# Editing a minibinder against a Chryseobacterium AraC/XylS-type protein

The target is an HTH araC/xylS-type domain-containing protein from an unclassified Chryseobacterium, possibly just one domain of it. Its site is mostly helical and mixes hydrophobic side chains with polar and charged ones.

Target sequence: MSKEIGTDYQLIAAIQKHILQHKGTVSSKDLENFSGYSERHLERKFEDYLGISPKKYTNIIRLHYFLSLMNQGISKENLTTLSYRAGYSDQSHLIREFKKNIGLTPKQYVKTENKMAVNFIEL

Starting 65-residue minibinder: MSEEEKLVSAFHIYHADLMHDLNIPKEEVEKFIKILEELVEKAKKYKKGKTMEKSLERLKKLYKR

Structure prediction before any mutation:
Amino acid sequence: MSKEIGTDYQLIAAIQKHILQHKGTVSSKDLENFSGYSERHLERKFEDYLGISPKKYTNIIRLHYFLSLMNQGISKENLTTLSYRAGYSDQSHLIREFKKNIGLTPKQYVKTENKMAVNFIEL
Amino acid sequence: MSEEEKLVSAFHIYHADLMHDLNIPKEEVEKFIKILEELVEKAKKYKKGKTMEKSLERLKKLYKR
Repeated sequence: MSKEIGTDYQLIAAIQKHILQHKGTVSSKDLENFSGYSERHLERKFEDYLGISPKKYTNIIRLHYFLSLMNQGISKENLTTLSYRAGYSDQSHLIREFKKNIGLTPKQYVKTENKMAVNFIEL
Repeated sequence: MSEEEKLVSAFHIYHADLMHDLNIPKEEVEKFIKILEELVEKAKKYKKGKTMEKSLERLKKLYKR
């Protein structure tokens, strides 16, 4: 048993839960206040345990929440409204993040045959 | 985005589902874990592959006895 799972893992899991509870709408300062660690230390821990930065993880959780709203409400009229509800600054911000992480625009995603909120990423 | 970045992003989208909802039916948990295992397998040629593998191992412990 080389390393205790409870020390660093519990910290990372608690931060992940905090980000999830706030649907990805947290700042670096919020994470520092929540955890008691500096942004630089959090970046190092997240890279070591998750392979991404806290900021990138936060952006992914915000996208995850947007996908849940889109699937739930399938009333397609309101990309602007859904973007705002999911914590994006505007529709363009959402489209950039969606395309970056999913590889399609939201409109293209809606048109795909085999769409699932989290299953679209090619395996 | 690079293939590595796409794999890491996909991993954390599915990982978040399992972290967030403890009432997921066991069959769905097994389905999501299989997807995560496939993502880790594809990521093994990249530097972050081991990190993703360890993260998946930790997640699996949450769902075992």

All structures and binding outcomes here are computed, not measured. Each trial edits the best design so far, called the reference. Edited residues always belong to the binder, and the partners they touch belong to the target.

## Trial 1: H12V, I13Y, M19V

In helix 1, His12 hydrogen-bonds to the target's Leu50 backbone and packs against Leu50, Ile52, Tyr57 and Ile60. Binder Ile13 grazes Ile60, His64 and Ile102, while Met19 rests on Gln16. Which way does predicted binding move?

Result: Sharply downward. No reliable pose emerges. Valine cannot reproduce histidine's hydrogen bond or reach, a plausible cause, though the edits are not separated.

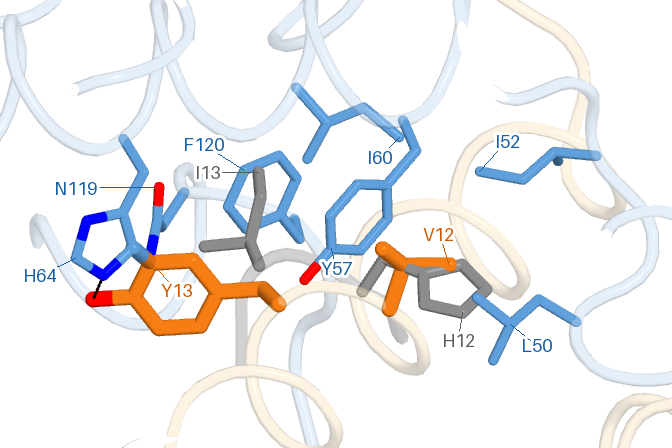
H12V and I13Y (old side chains gray, new orange) beside target Leu50, Ile52, Tyr57, Ile60 and His64 (blue). Only one of the repeated predictions is pictured each time, with dashes for its possible hydrogen bonds; the discussion ignores those that don't recur across predictions.

## Trial 2: E5W

Glu5, in helix 1, brushes target Lys56. How does the variant bind compared with the reference?

Result: It is predicted to bind far more weakly, with no dependable pose. A bulky indole may fit poorly near lysine, but so faint a contact explains little.

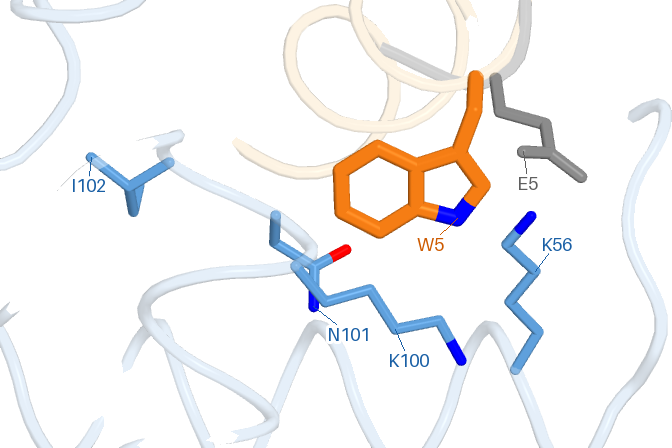
E5W, laid onto the reference pose, near target Lys56, Lys100, Asn101 and Ile102.

## Trial 3: M1Q, R58Y

The terminal Met1 lies against target Lys100 and Asn101. Arg58, in helix 3, contacts Tyr9 and Tyr49 and hydrogen-bonds to the latter's backbone. Is modelled binding up, down or flat?

Result: Up, and both edits carry forward. Gln1 retains Lys100, while Tyr58 packs against Tyr9 and Gln10. Aromatic packing may outweigh the lost hydrogen bond, although either edit could be responsible.

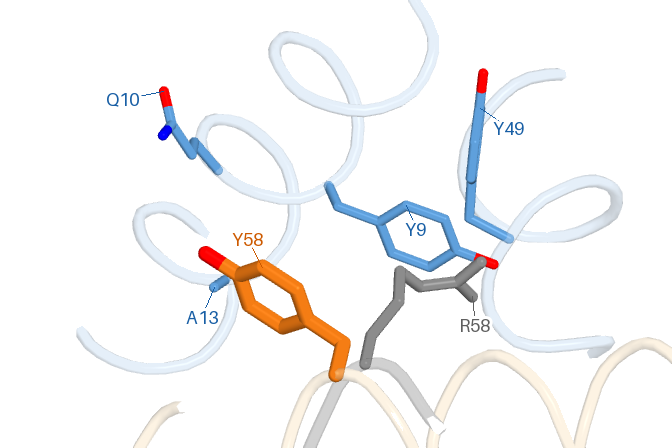
R58Y with target Tyr9, Gln10, Ala13 and Tyr49.

## Trial 4: H12N, F32L, Y58R

His12 bonds to the target's Leu50 backbone amid hydrophobic residues, Phe32 in helix 2 touches Met116, and Tyr58 meets Tyr9 and Gln10. Does the variant gain or lose affinity?

Result: It loses much predicted affinity. Asn12 gives up Leu50, hydrogen bond included, Leu32 retains Met116, and Arg58 keeps only Tyr9. Binder Met19 also leaves Lys17. Asparagine may be too short, and undoing R58Y may add to the cost.

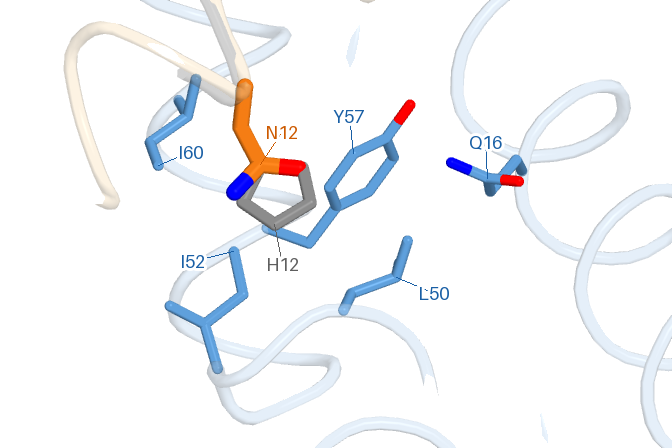
H12N with target Leu50, Ile52, Tyr57 and Ile60.

## Trial 5: T51D

Thr51, in helix 3, sits against target Tyr49 and Leu50. Will the target be bound less tightly?

Result: Yes, far less tightly in the prediction. Asp51 keeps those partners, and binder Ser9 and Lys54 even gain Asn101 and Tyr9, respectively. The likely penalty is stripping water from a carboxylate on a largely nonpolar surface.

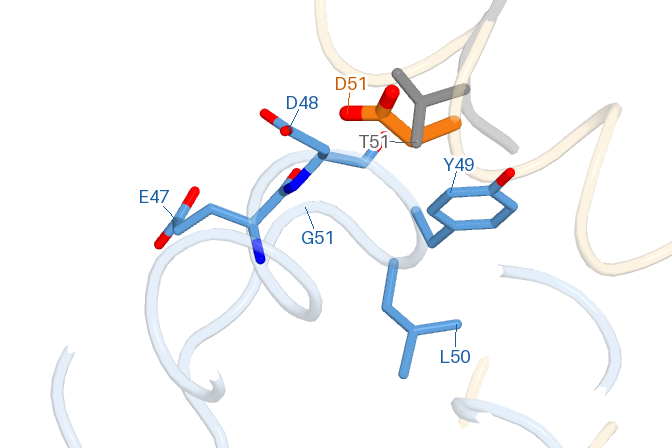
T51D with target Asp48, Tyr49 and Leu50.

## Trial 6: D17N

Asp17, in helix 1, hydrogen-bonds to target His64. Does the edit compromise binding?

Result: No, it strengthens predicted binding and joins the reference. Asn17 keeps the bond to His64. A neutral amide probably costs less than a carboxylate to bury here.

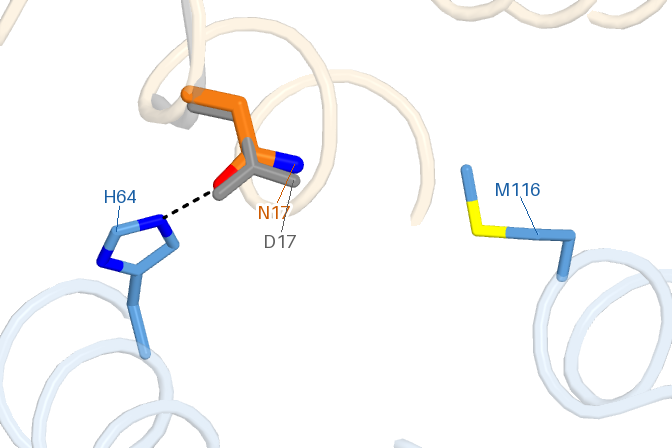
D17N with target His64 and Met116.

## Trial 7: E38N, K48S

Glu38, in helix 2, has no stable partner. Lys48, in helix 3, forms a salt bridge with target Glu47, packs against Gly51 and hydrogen-bonds to its backbone. In which direction does computed binding change?

Result: Steeply downward. Neither new residue holds the target. Binder Met19 gains Leu20, and Tyr58 trades Gln10 for Ala13. Losing lysine's charge and reach seems the likeliest cause.

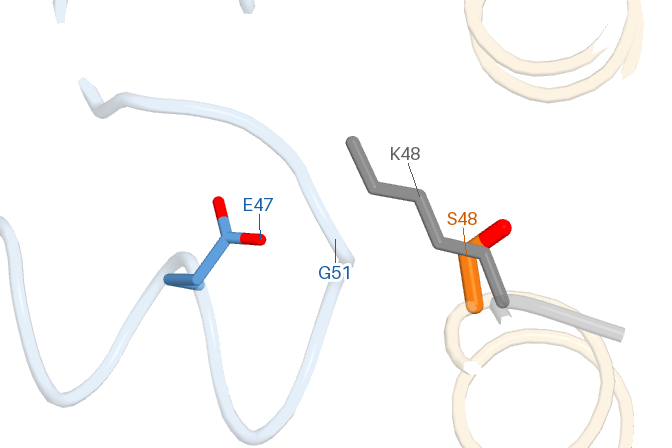
K48S with target Glu47 and Gly51.

## Trial 8: I13L, Y14W, L39M

Ile13 skims the target around Ile60 and His64. Its neighbour Tyr14 contacts Met116 and Asn119 and hydrogen-bonds to the Met116 backbone. Leu39, in helix 2, lacks a steady partner. How does binding compare with the reference?

Result: It is predicted to be much weaker. Leu13 settles against Ile60, Leu63, His64 and Leu67, but Trp14 only grazes the region around Asn119, and Met39 stays unengaged. Losing tyrosine's hold on Met116 may outweigh the new packing.

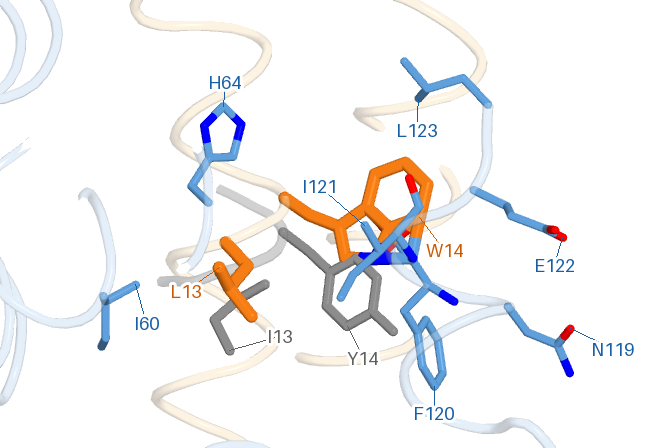
I13L and Y14W with target Ile60, His64, Asn119 and Phe120.

## Trial 9: E3K, M19L, K48R

In helix 1, Glu3 brushes target Leu123, and Met19 covers Ala13, Gln16 and Lys17. Binder Lys48 holds Glu47 and Gly51. Up, down or flat for predicted binding?

Result: Down. Lys3 and Arg48 preserve the old contacts, while Leu19 loses Ala13. Binder Ser9 gains Asn101, and Ser55 bonds to the Tyr49 backbone. Leucine may lack methionine's reach, though the other edits could matter too.

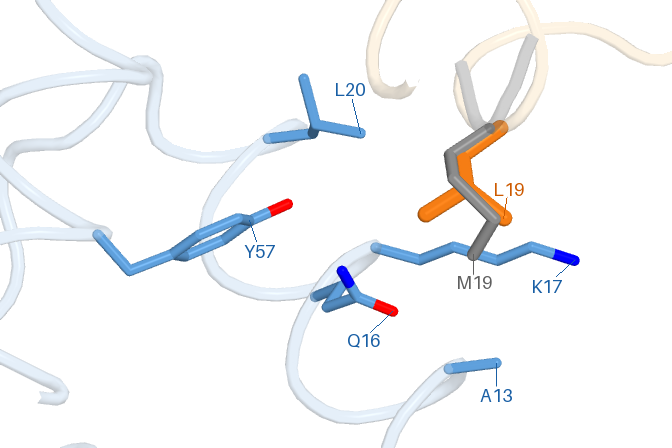
M19L with target Ala13, Gln16, Lys17 and Leu20.

## Trial 10: Y14L, F32Y, E38Y

Tyr14 and Phe32 both lean on target Met116, with Tyr14 also bonding to its backbone and touching Asn119. Glu38 has no lasting contact. Is affinity gained or lost?

Result: Predicted affinity falls steeply. Leu14 and Tyr32 still touch Met116, and Tyr38 reaches Phe120, but the hydrogen bond and Asn119 contact vanish. This again suggests, without isolating it, a role for Tyr14's hydroxyl.

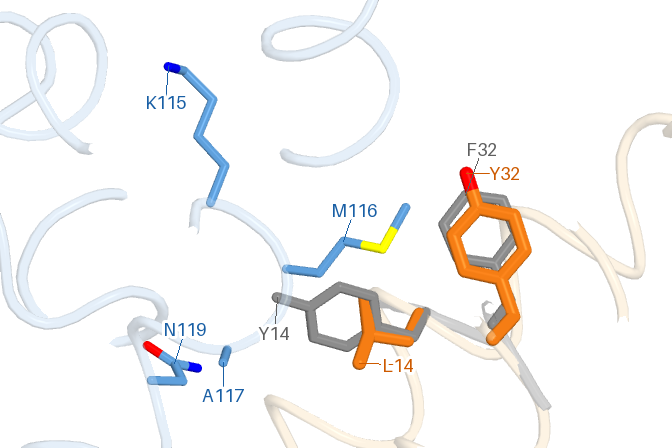
Y14L and F32Y with target Met116, Ala117 and Asn119.

## Trial 11: L7K, I13V, K42A

Leu7, in helix 1, grazes target Leu123, and Ile13 loosely meets the Ile60 region. Lys42, in helix 2, has no steady partner in the reference. Will the target be held less tightly?

Result: Yes, far less tightly by prediction, with no credible pose. Valine may underfill its space, or lysine may disturb the binder's own packing, but these light contacts cannot settle the cause.

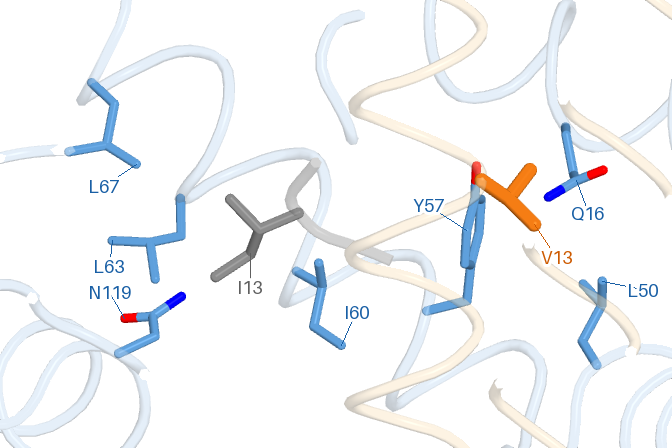
I13V, laid onto the reference pose, near target Tyr57, Ile60, Leu63 and Leu67.

## Trial 12: H15F

His15, in helix 1, lightly touches target Gln16. Is binding compromised?

Result: Yes, predicted binding suffers badly. Phe15 still only brushes Gln16, binder Ser55 gains a bond to the Tyr49 backbone, and Tyr58 loses Gln10. These shifts hardly explain the drop, but a nonpolar ring may be a poor neighbour for glutamine's amide.

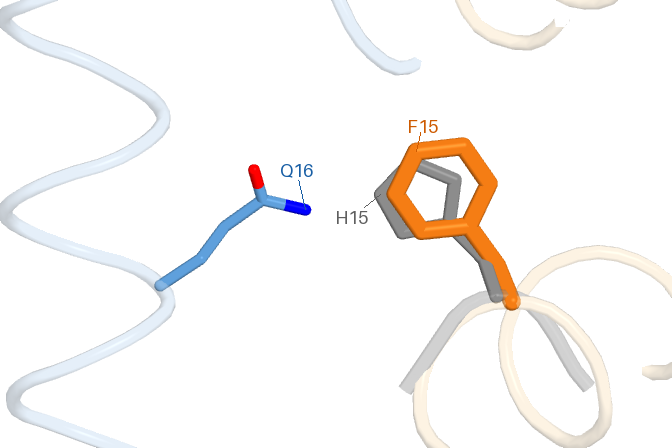
H15F with target Gln16.

## Trial 13: L7K, L39E

Leu7 just reaches target Leu123, and Leu39 makes no persistent contact. Which direction does modelled binding take?

Result: Far downward, with no trustworthy pose. Both variants containing L7K behave this way, though neither isolates it. Replacing leucines with charged residues may disrupt packing between the binder's helices.

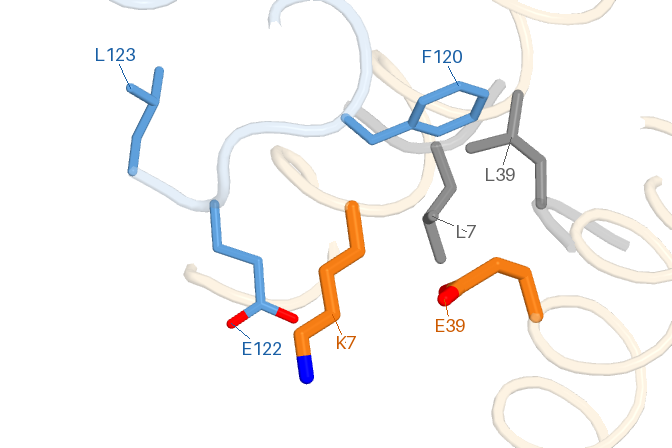
L7K and L39E with target Phe120, Glu122 and Leu123.

## Trial 14: E38S, T51S, Y63F

Thr51 rests on target Tyr49 and Leu50, while binder Glu38 and Tyr63, the latter in helix 3, lack stable partners. How does this variant compare with the reference?

Result: It is expected to bind more weakly. Ser51 keeps Leu50 and bonds to the Asp48 backbone, but loses Tyr49. Binder Ser38 grazes Leu123, Phe63 stays unengaged, and Lys54 gains Tyr9. Threonine's methyl group may be worth more than the new bond.

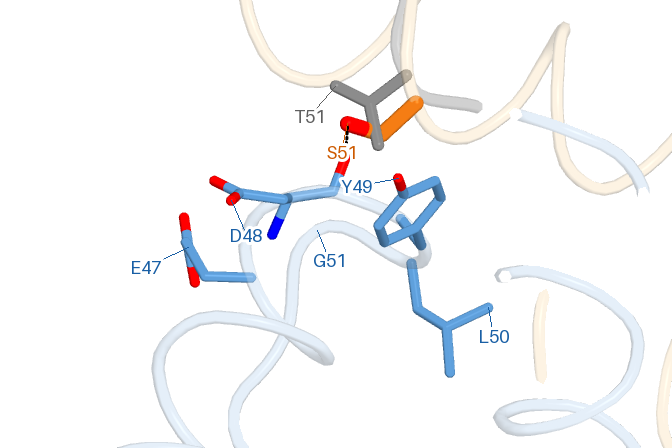
T51S with target Asp48, Tyr49 and Leu50.

## Trial 15: I13L, H15E, S55Y

Ile13 skims the target's Ile60 region, His15 brushes Gln16, and Ser55 in helix 3 grazes Tyr9, Tyr49 and Leu50. Is computed binding up, down or flat?

Result: Up, and all three edits are kept. Leu13 packs against Ile60, His64 and Leu67. Glu15 and Tyr55 both hydrogen-bond to Gln16, and Tyr55 also lies against Tyr9 and Leu50. Binder Met19 trades Lys17 for Leu20, and Tyr58 loses Gln10. Firming up loose contacts probably helps, but no single edit can be credited.

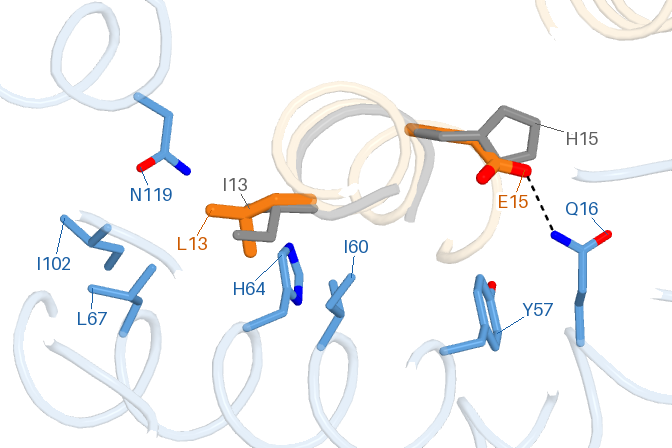
I13L and H15E with target Gln16, Ile60, His64 and Leu67.

## Trial 16: S9N, H20S, T51I

In helix 1, Ser9 lightly meets target Ile60 and Asn101, and His20 brushes Leu20. Binder Thr51 contacts Tyr49 and Leu50. Does affinity rise or fall?

Result: Neither, as predicted affinity is about the same, so the reference stays. Asn9 packs against Ile60 and bonds to Asn101, Ser20 grazes Leu20 and His64, and Ile51 keeps threonine's partners. Binder His12 loses Ile60, perhaps offsetting the gains.

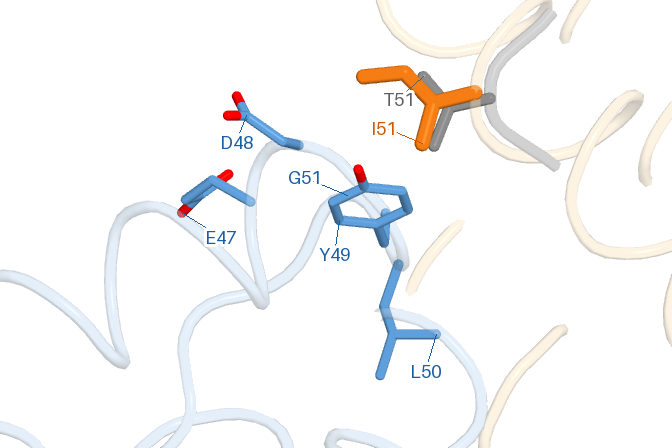
T51I with target Tyr49, Leu50 and Gly51.

## Trial 17: L18I, K31R, T51I

Leu18 in helix 1 and Lys31 in helix 2 have no steady partners, while Thr51 sits on target Tyr49 and Leu50. Will the target be bound less tightly?

Result: No, about equally tightly in the prediction, and the reference stands. Ile18 and Arg31 remain unengaged, and Ile51 adds Gly51. Binder Tyr14 exchanges Met116, hydrogen bond included, for Val118, so that bond appears dispensable in this setting. Isoleucine, branched like threonine, seems tolerated at position 51.

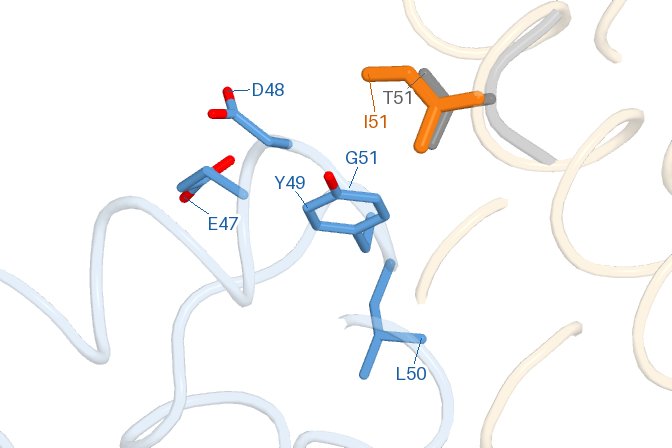
T51I beside the target stretch from Glu47 to Gly51.

## The final design

The best design comes from trial 15 and carries M1Q, I13L, H15E, D17N, S55Y and R58Y. It is predicted to bind far better than the start, with a confidently modelled interface.

Final sequence: QSEEEKLVSAFHLYEANLMHDLNIPKEEVEKFIKILEELVEKAKKYKKGKTMEKYLEYLKKLYKR

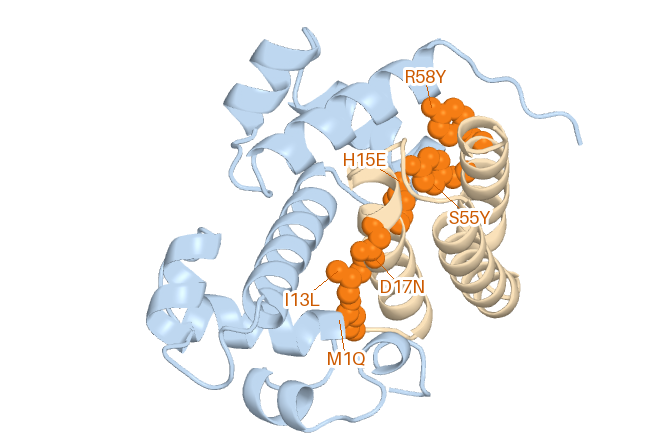
The final complex, with the target pale blue, the binder pale orange and side chains that differ from the start as orange spheres.

## What this target wants

The predictions favor a helix 1 that combines hydrophobic packing with well-placed polar groups. His12 bonds to the target's Leu50 backbone among nonpolar residues, Leu13 fills the space by Ile60, His64 and Leu67, and Tyr14 engages Met116 and Ala117. Position 15 appears to suit a polar partner for Gln16, position 17 a neutral amide for His64, and position 19 a long, flexible hydrophobic side chain.

In helix 3, they favor a long positive side chain at 48 for target Glu47, an uncharged branched one at 51, and tyrosines at 55 and 58 around target Tyr9. In helix 2, Ile35 and Leu39 cover target Phe120.

Single edits argue most directly against tryptophan at 5, phenylalanine at 15 and aspartate at 51. Combined edits suggest, less certainly, avoiding smaller residues at 12 and 48, replacements for Tyr14, and charges in place of the binder's Leu7 and Leu39.